# Tuning a minibinder against a Maritalea Lrp/AsnC regulator

The target is an Lrp/AsnC family transcriptional regulator from Maritalea, possibly a single domain of it.

Target sequence: MTTCVFVQLRCHPGKTYEVADAIYEREITSELYSTSGDFDLLMKIYIPDGEDVGMFINDHIVDIPGISRSLTTLTFKAF

Starting binder: GSILVIVTSDESATVVYREDPDSDDPDIEIDATVIYDPDTDIYTLTFTIEYDGDSFFAEFEVQFDGNKAVYLRQENRTTSPDAFVRGIRIERQ

Predicted structure:
């Protein structure tokens, strides 16, 4: 079962393109959007079966420079 | 640096932060706030690490499969423009 995770990111001023480039170059998201509202970026990530979702996020997202706030939501089922 | 969160009961968790794994500097240890909901079996873990003038806040909602955390929701905030937290692990004793 592949797990789908959404991550919303707020970036420090002037850092959004730098963060987006880092995400793209790491090849860790299937979709990446810039958004309006309280966050700057929205990631949709498919995590392969057998991988730990929390460790993936904590190892690959948390260490990207330029992020001021992140919010990760695990999904269980697409309708 | 790296963070290890050790949940020891439904009321207690210790957070260990190590900035440099190659250093003999002591780890920073603090308590996380634990809120356990027995109806859902969800632990809410909240902590703030302060290091070198910056802060890192985290809130996790997890369940446990044995000692392994199953992550449901996570929020992080940091004042640092650089990534001073580079990894987080959660486990239960």
């Amino acid at each position: 079962m592949t797990t789908c995770v959404f991550v919303q990111l707020r970036c420090h001023p002037g850092k959004t393109y730098e963060v987006a480039d880092a995400i793209y170059e790491r090849e860790i998201t299937s979709e990446l959007y810039s958004t309006s509202g309280d966050f700057d970026l929205l990631m949709k990530i498919y995590i392969p079966d057998g991988e730990d979702v929390g460790m993936f996020i904590n190892d690959h997202i948390v260490d990207i420079p330029g992020i001021s706030r992140s919010l990760t939501t695990l999904t269980f089922k697409a309708f | 640096g790296s963070i290890l969160v050790i949940v020891t009961s439904d009321e207690s968790a210790t957070v260990v932060y190590r900035e440099d794994p190659d250093s003999d500097d002591p780890d920073i240890e603090i308590d996380a706030t634990v809120i356990y909901d027995p109806d859902t079996d969800i632990y809410t873990l909240t902590f703030t690490i302060e290091y070198d003038g910056d802060s890192f806040f985290a809130e996790f909602e997890v369940q446990f499969d044995g000692n392994k955390a199953v992550y449901l929701r996570q929020e992080n905030r940091t004042t640092s423009p650089d990534a001073f937290v580079r990894g987080i692990r959660i486990e239960r004793q």

Nothing here is measured in the lab: every structure and every effect on binding is a computational prediction.

## Round 1: E75W and R77Y

Both changes fall on the binder's strand 7, which pairs with a target strand. E75 forms a salt bridge with target R69 and rests against target L71, while R77 lies against R69 despite their shared positive charge.

Carrying both, the binder is predicted to bind less well than the parent sequence, our best design so far, so they are dropped. W75 touches target S70 and L71, and Y77 stays against R69. The lost salt bridge may contribute, though the two changes can't be separated.

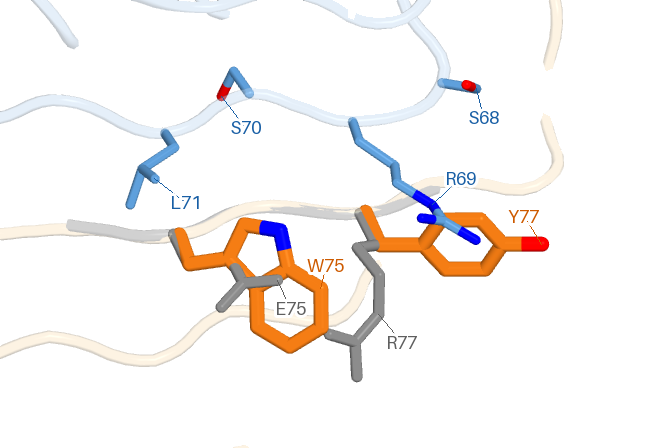
E75W and R77Y beside target S68, R69, S70 and L71, with old side chains gray, new ones orange and target residues blue. These views use one predicted model apiece and draw its polar contacts as dashes; the discussion ignores those that don't recur across predictions.

## Round 2: R77E

This change reverses the charge of the binder arginine next to target R69.

R77E is predicted to be unfavorable, and the parent sequence stays. E77 gains a salt bridge with target R10, but farther along, binder K68 loses target D52 and binder L72 loses its backbone hydrogen bond to target L74. Those losses may outweigh the better local charge match.

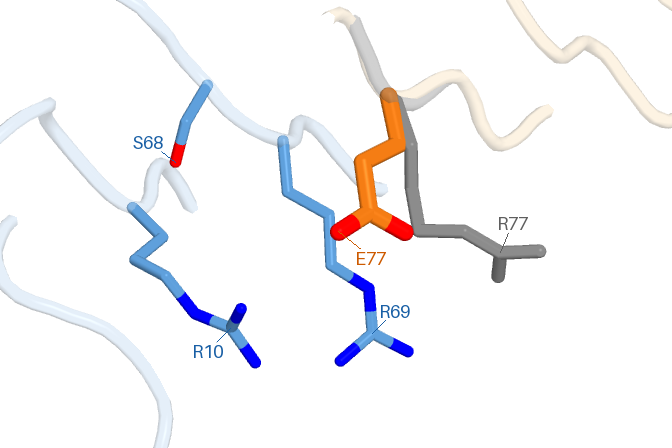
R77E with target R10, S68 and R69.

## Round 3: F60R and E75A

Binder F60, on strand 6, only grazes target N58. E75 is the salt-bridge partner of target R69.

The pair weakens predicted affinity and is discarded. R60 hydrogen-bonds to N58 while binder Q74 lets go of it, and A75 is too short to bridge to R69. Despite some gains elsewhere, binder L72 also loses target L74 and F76. The new contacts apparently fail to replace the old ones.

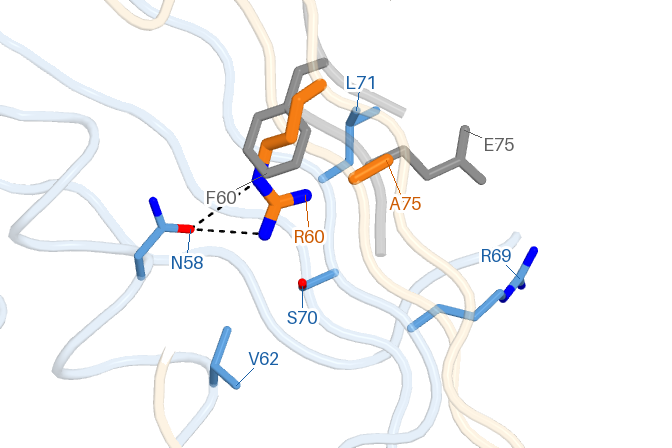
F60R and E75A with target N58, V62, R69, S70 and L71.

## Round 4: T78S and V85D

Binder T78, at the end of strand 7, pairs through its backbone with target S68. V85, in the following loop, sits against target V62.

With these changes, modelled binding falls below that of the parent sequence, which we keep. S78 preserves the pairing, but D85 hardly reaches V62, and binder F56 loses V62 too. A carboxylate is probably a poor neighbor for this hydrophobic spot, especially with target D63 close by.

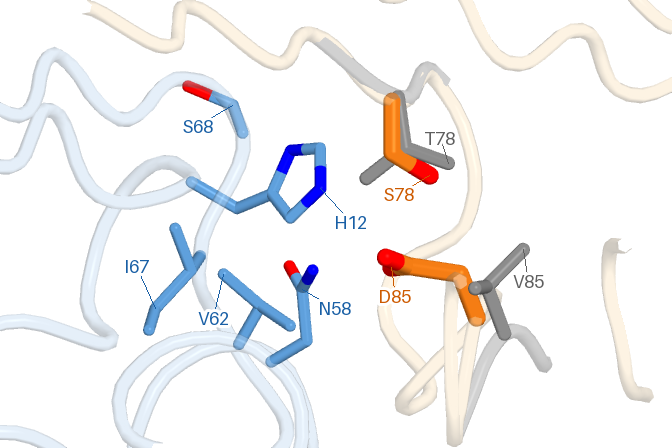
T78S and V85D with target H12, N58, V62, I67 and S68.

## Round 5: N76M and R86I

Binder N76, on strand 7, holds target S70 through both backbone and side chain. R86, in the loop, leans on target D63.

The combination is about neutral for predicted binding and is not adopted. M76 keeps the backbone bond and trades the side-chain bond for contact with target V62, while I86 still touches D63. Both changes could be harmless, or one could offset the other.

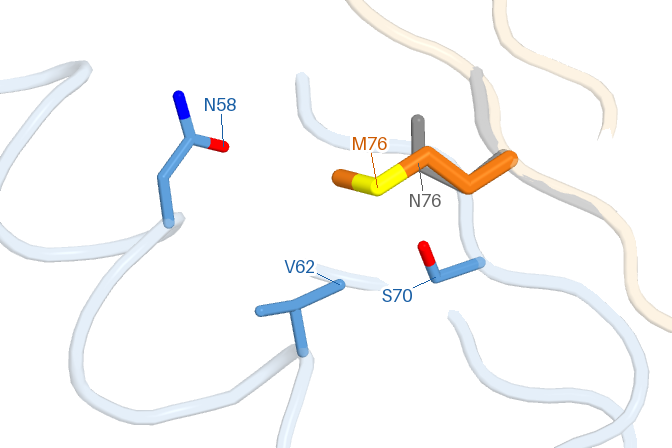
N76M with target N58, V62 and S70.

## Round 6: R73D and T78P

Binder R73 lies against target L71, and T78 supplies backbone pairing with target S68.

Predicted affinity drops sharply, so the parent sequence stands. The variant has no reliable bound structure, leaving no contacts to read. Proline lacks a backbone NH and fits strands poorly, which makes P78 a reasonable suspect, but D73 may share the blame.

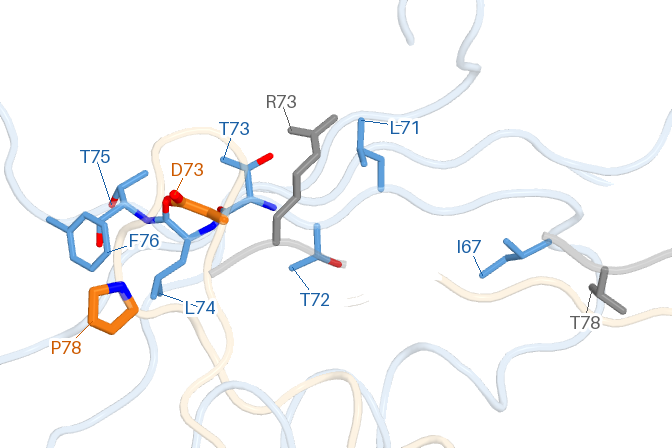
R73D and T78P, laid onto the parent sequence's pose, with target I67 and L71 through F76.

## Round 7: N76A and I88L

Binder N76 bonds to target S70. I88, on strand 8, touches target N58 and hydrogen-bonds to it through the backbone.

This variant is predicted to bind more weakly than the parent sequence and is set aside. A76 keeps only the backbone bond, while L88 retains both N58 contacts. Nearby, binder F56 loses target V62 and R86 loses target D63, suggesting that one or both changes loosen the fit around that target loop.

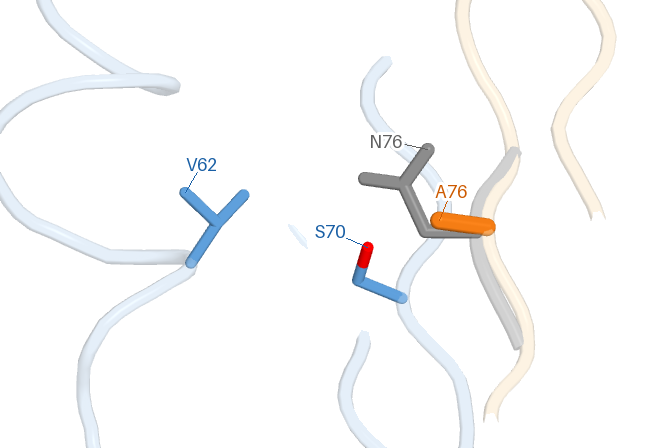
N76A with target V62 and S70.

## Round 8: Q74S and E75N

On strand 7, binder Q74 pairs with the backbone of target T72 and hydrogen-bonds to target N58. E75 bridges to target R69 and touches target L71.

The pair is computed to be roughly neutral, and the parent sequence remains. S74 keeps the pairing and bonds its side chain to T72 instead. N75 hydrogen-bonds to R69 and still touches L71, though binder N76 loses its side-chain bond to target S70. Unlike tryptophan or alanine, asparagine keeps a polar link to R69, which may be enough.

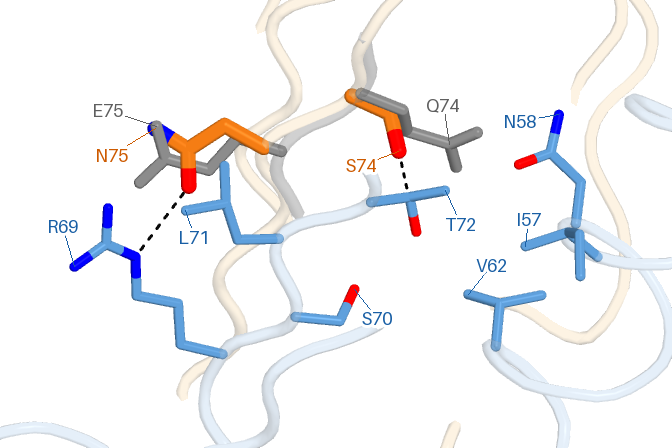
Q74S and E75N with target I57, N58, V62 and R69 through T72.

## Round 9: R73H

Histidine replaces the strand 7 arginine that rests on target L71.

R73H lowers predicted affinity and is not kept. H73 still touches L71, and binder Q74 even adds contact with target T72, so the contacts don't explain the decline.

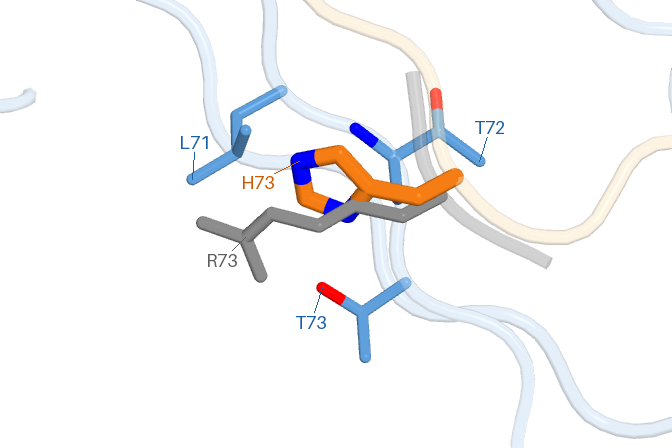
R73H with target L71, T72 and T73.

## Round 10: T78S

T78S now appears alone, removing a methyl group from the binder residue paired with target S68.

Carrying it, the binder is expected to bind about as well as the parent sequence, which stays. S78 keeps the pairing and adds a backbone hydrogen bond to target H12. This points to V85D as the likely cause of the decline in round 4.

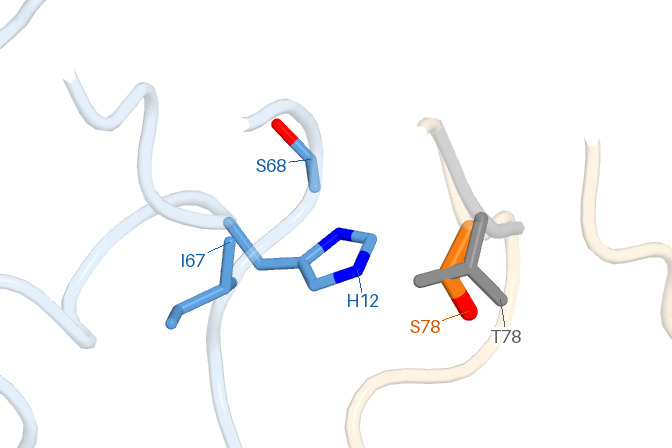
T78S with target H12, I67 and S68.

## Round 11: R86I

R86I also gets a solo test, replacing the binder's loop arginine beside target D63.

The change is unfavorable for predicted binding and is dropped. No trustworthy bound pose emerges, so the structural cause is unclear. Arginine may suit the acidic neighbor better, and N76M may have compensated for its loss in round 5.

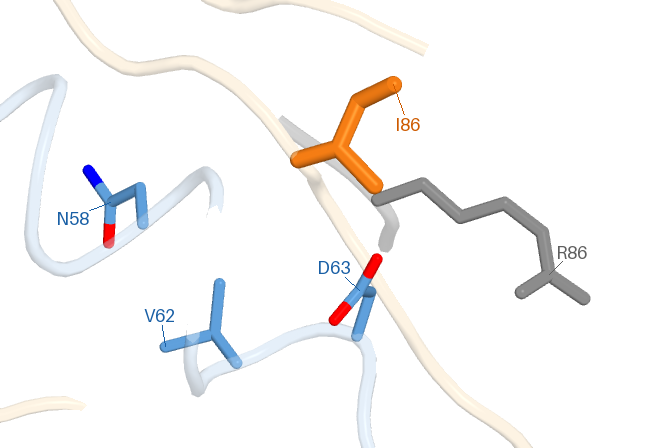
R86I with target N58, V62 and D63.

## Round 12: T78I and P81E

Binder T78 pairs with the backbone of target S68, and P81, in the loop, with that of target G66.

Together the changes improve predicted affinity, and this variant becomes the parent sequence. Both pairings survive, although binder I88 loses its backbone bond to target N58. I78 now nestles against target I67 and S68 and makes a backbone bond to target H12, which E81 also touches. Isoleucine keeps threonine's strand-friendly branching while adding hydrophobic surface. That could explain the gain, but E81 may contribute too.

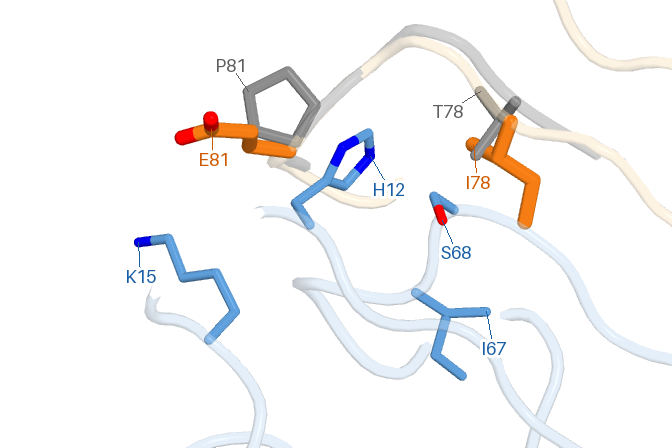
T78I and P81E with target H12, K15, I67 and S68.

## Round 13: K68E and R73S

Binder K68, early in strand 7, forms a salt bridge with target D52. R73 covers target L71.

With both changes, predicted binding is poorer than for the new parent sequence, so neither is kept. E68 finds no stable partner, S73 merely brushes target T72, and binder L72 loses target L74 and F76. An acid near D52 and a short side chain over L71 could each loosen this end of the strand.

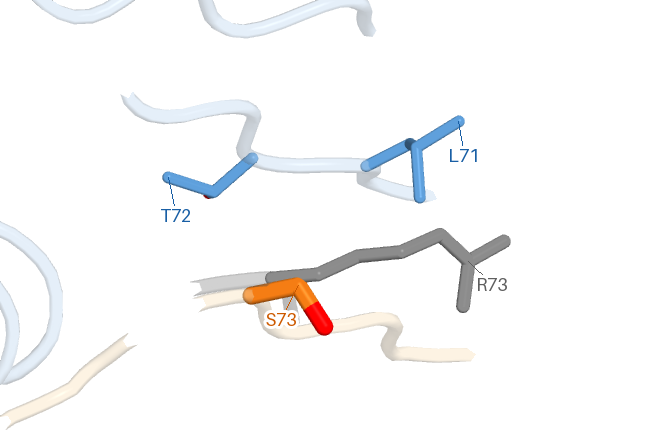
R73S with target L71 and T72.

## Round 14: V85L

This change lengthens the binder loop residue that sits on target V62.

V85L is computed to be unfavorable, and valine stays. Though larger, L85 makes only glancing contact with V62 and D63, and binder R86 loses its touch on D63. With both aspartate and leucine faring poorly, the site seems to need valine's compact shape as well as its hydrophobicity.

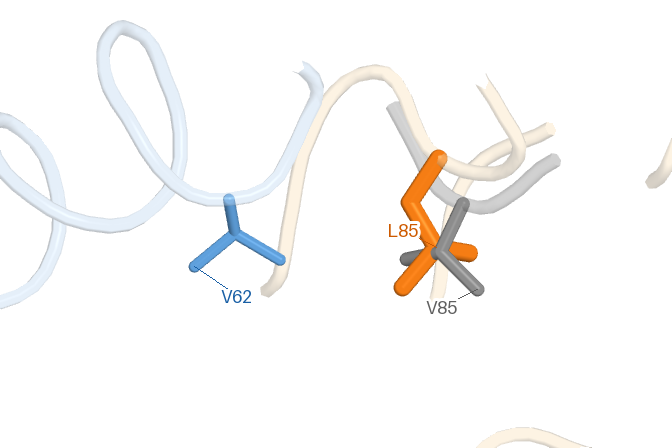
V85L with target V62.

## Round 15: I78R

Binder I78 lies against target I67 and S68, with backbone bonds to S68 and H12.

Arginine here weakens predicted affinity and is rejected. R78 keeps the packing and the S68 pairing, loses the H12 bond, and reaches the backbone of target V62 and I67. Those new hydrogen bonds may not repay the cost of tucking a charge against I67. The result suggests that isoleucine accounts for some of round 12's gain.

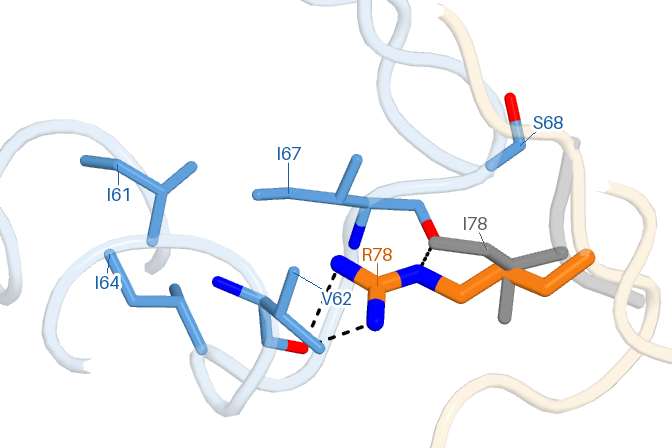
I78R with target I61, V62, I64, I67 and S68.

## Round 16: Q74L and A83E

Binder Q74 hydrogen-bonds to target N58 and pairs with target T72. A83, in the loop, sits against target D63.

This variant is predicted to bind far more weakly, and the parent sequence holds. L74 keeps the pairing but swaps the N58 bond for contact with target I57, while E83 puts a negative charge beside D63. Binder K68, I78 and R86 also lose their links to target D52, I67 and D63, respectively. Since round 8 tolerates losing the N58 bond, repulsion is a plausible culprit, though leucine may also fit badly.

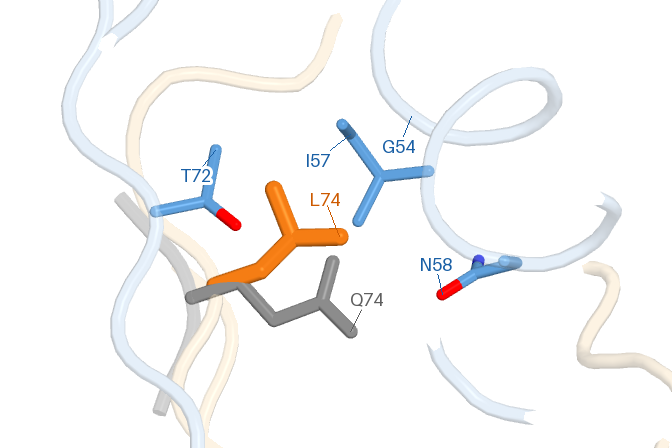
Q74L with target G54, I57, N58 and T72.

## Round 17: Y71L

Binder Y71, on strand 7, rests on G54 in a target helix.

Y71L is favorable for predicted binding and joins the parent sequence. The leucine touches the same glycine, and no new contacts account for the gain. Glycine leaves the helix backbone exposed, and a smaller aliphatic side chain may settle against it more easily than a tyrosine ring.

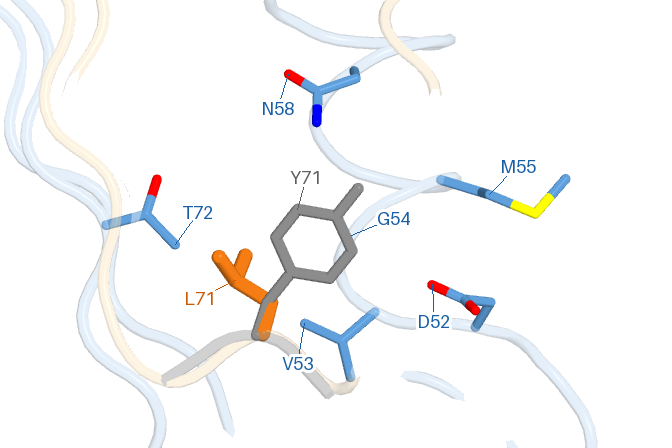
Y71L with target D52 through M55, N58 and T72.

## Round 18: E81A and I88A

Binder E81 touches target H12 and pairs with target G66, while I88 rests against target N58.

The two changes cut predicted affinity steeply and are discarded. Both alanines keep those contacts, but binder K68 loses its salt bridge to target D52, I78 loses target I67, and V85 loses target V62. Such scattered losses suggest that one or both larger side chains help seat the binder.

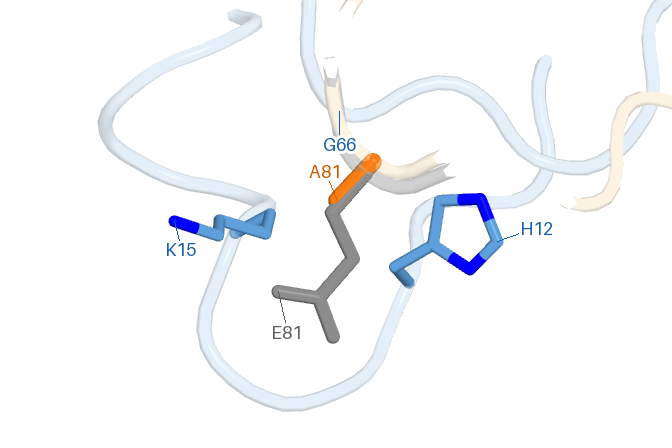
E81A with target H12, K15 and G66.

## Round 19: D82E

Binder D82, in the loop, only skims target P65.

Carrying D82E, the binder is essentially unchanged in predicted binding, and the parent sequence stays. E82 makes no lasting target contact, so this position probably contributes little.

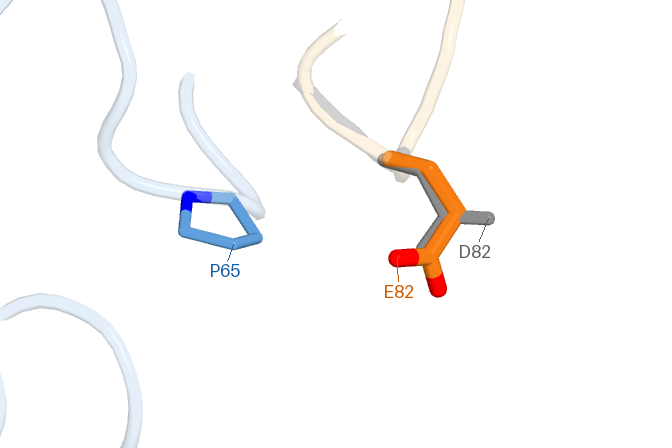
D82E with target P65.

## What this target wants from a binder

The best design comes from round 17 and carries Y71L, T78I and P81E. It is predicted to bind far better than the starting binder, with a confidently modelled interface.

Final binder: GSILVIVTSDESATVVYREDPDSDDPDIEIDATVIYDPDTDIYTLTFTIEYDGDSFFAEFEVQFDGNKAVLLRQENRITSEDAFVRGIRIERQ

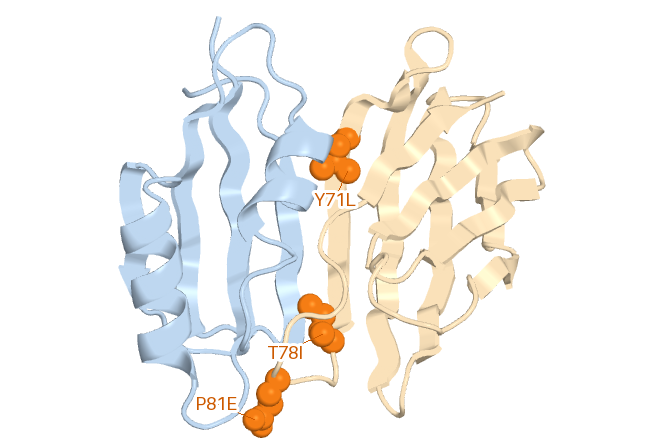
The final complex, with the target pale blue, the binder pale orange and side chains that differ from the start as orange spheres.

The predictions favor an unbroken strand pairing, with binder residues 72, 74, 76 and 78 bonded to the backbone of target L74, T72, S70 and S68. Binder 81 extends it to target G66.

Around that pairing, they favor well-fitted hydrophobic side chains: binder L71 on target G54, L72 on target F76, I78 on target I67, and F56 and V85 on target V62. Binder 83 is best left small beside target D63, and 88 as isoleucine against target N58.

Among polar residues, the preferred design has binder K68 facing target D52, R86 facing D63 and R89 facing D59, though R89 is never varied. Position 75 appears to need a polar partner for target R69, and E81 lies against target H12. Arginine outperforms the alternatives tried at 73 and 77, while 74 appears to tolerate serine and 82 takes either acid.

The predictions argue against proline in the paired strand, acids facing target D52 or D63, arginine at 78 and extra bulk at 85, although several of these lessons rest on paired changes. They also warn that a new salt bridge or hydrogen bond can come with weaker modelled binding when contacts elsewhere slip.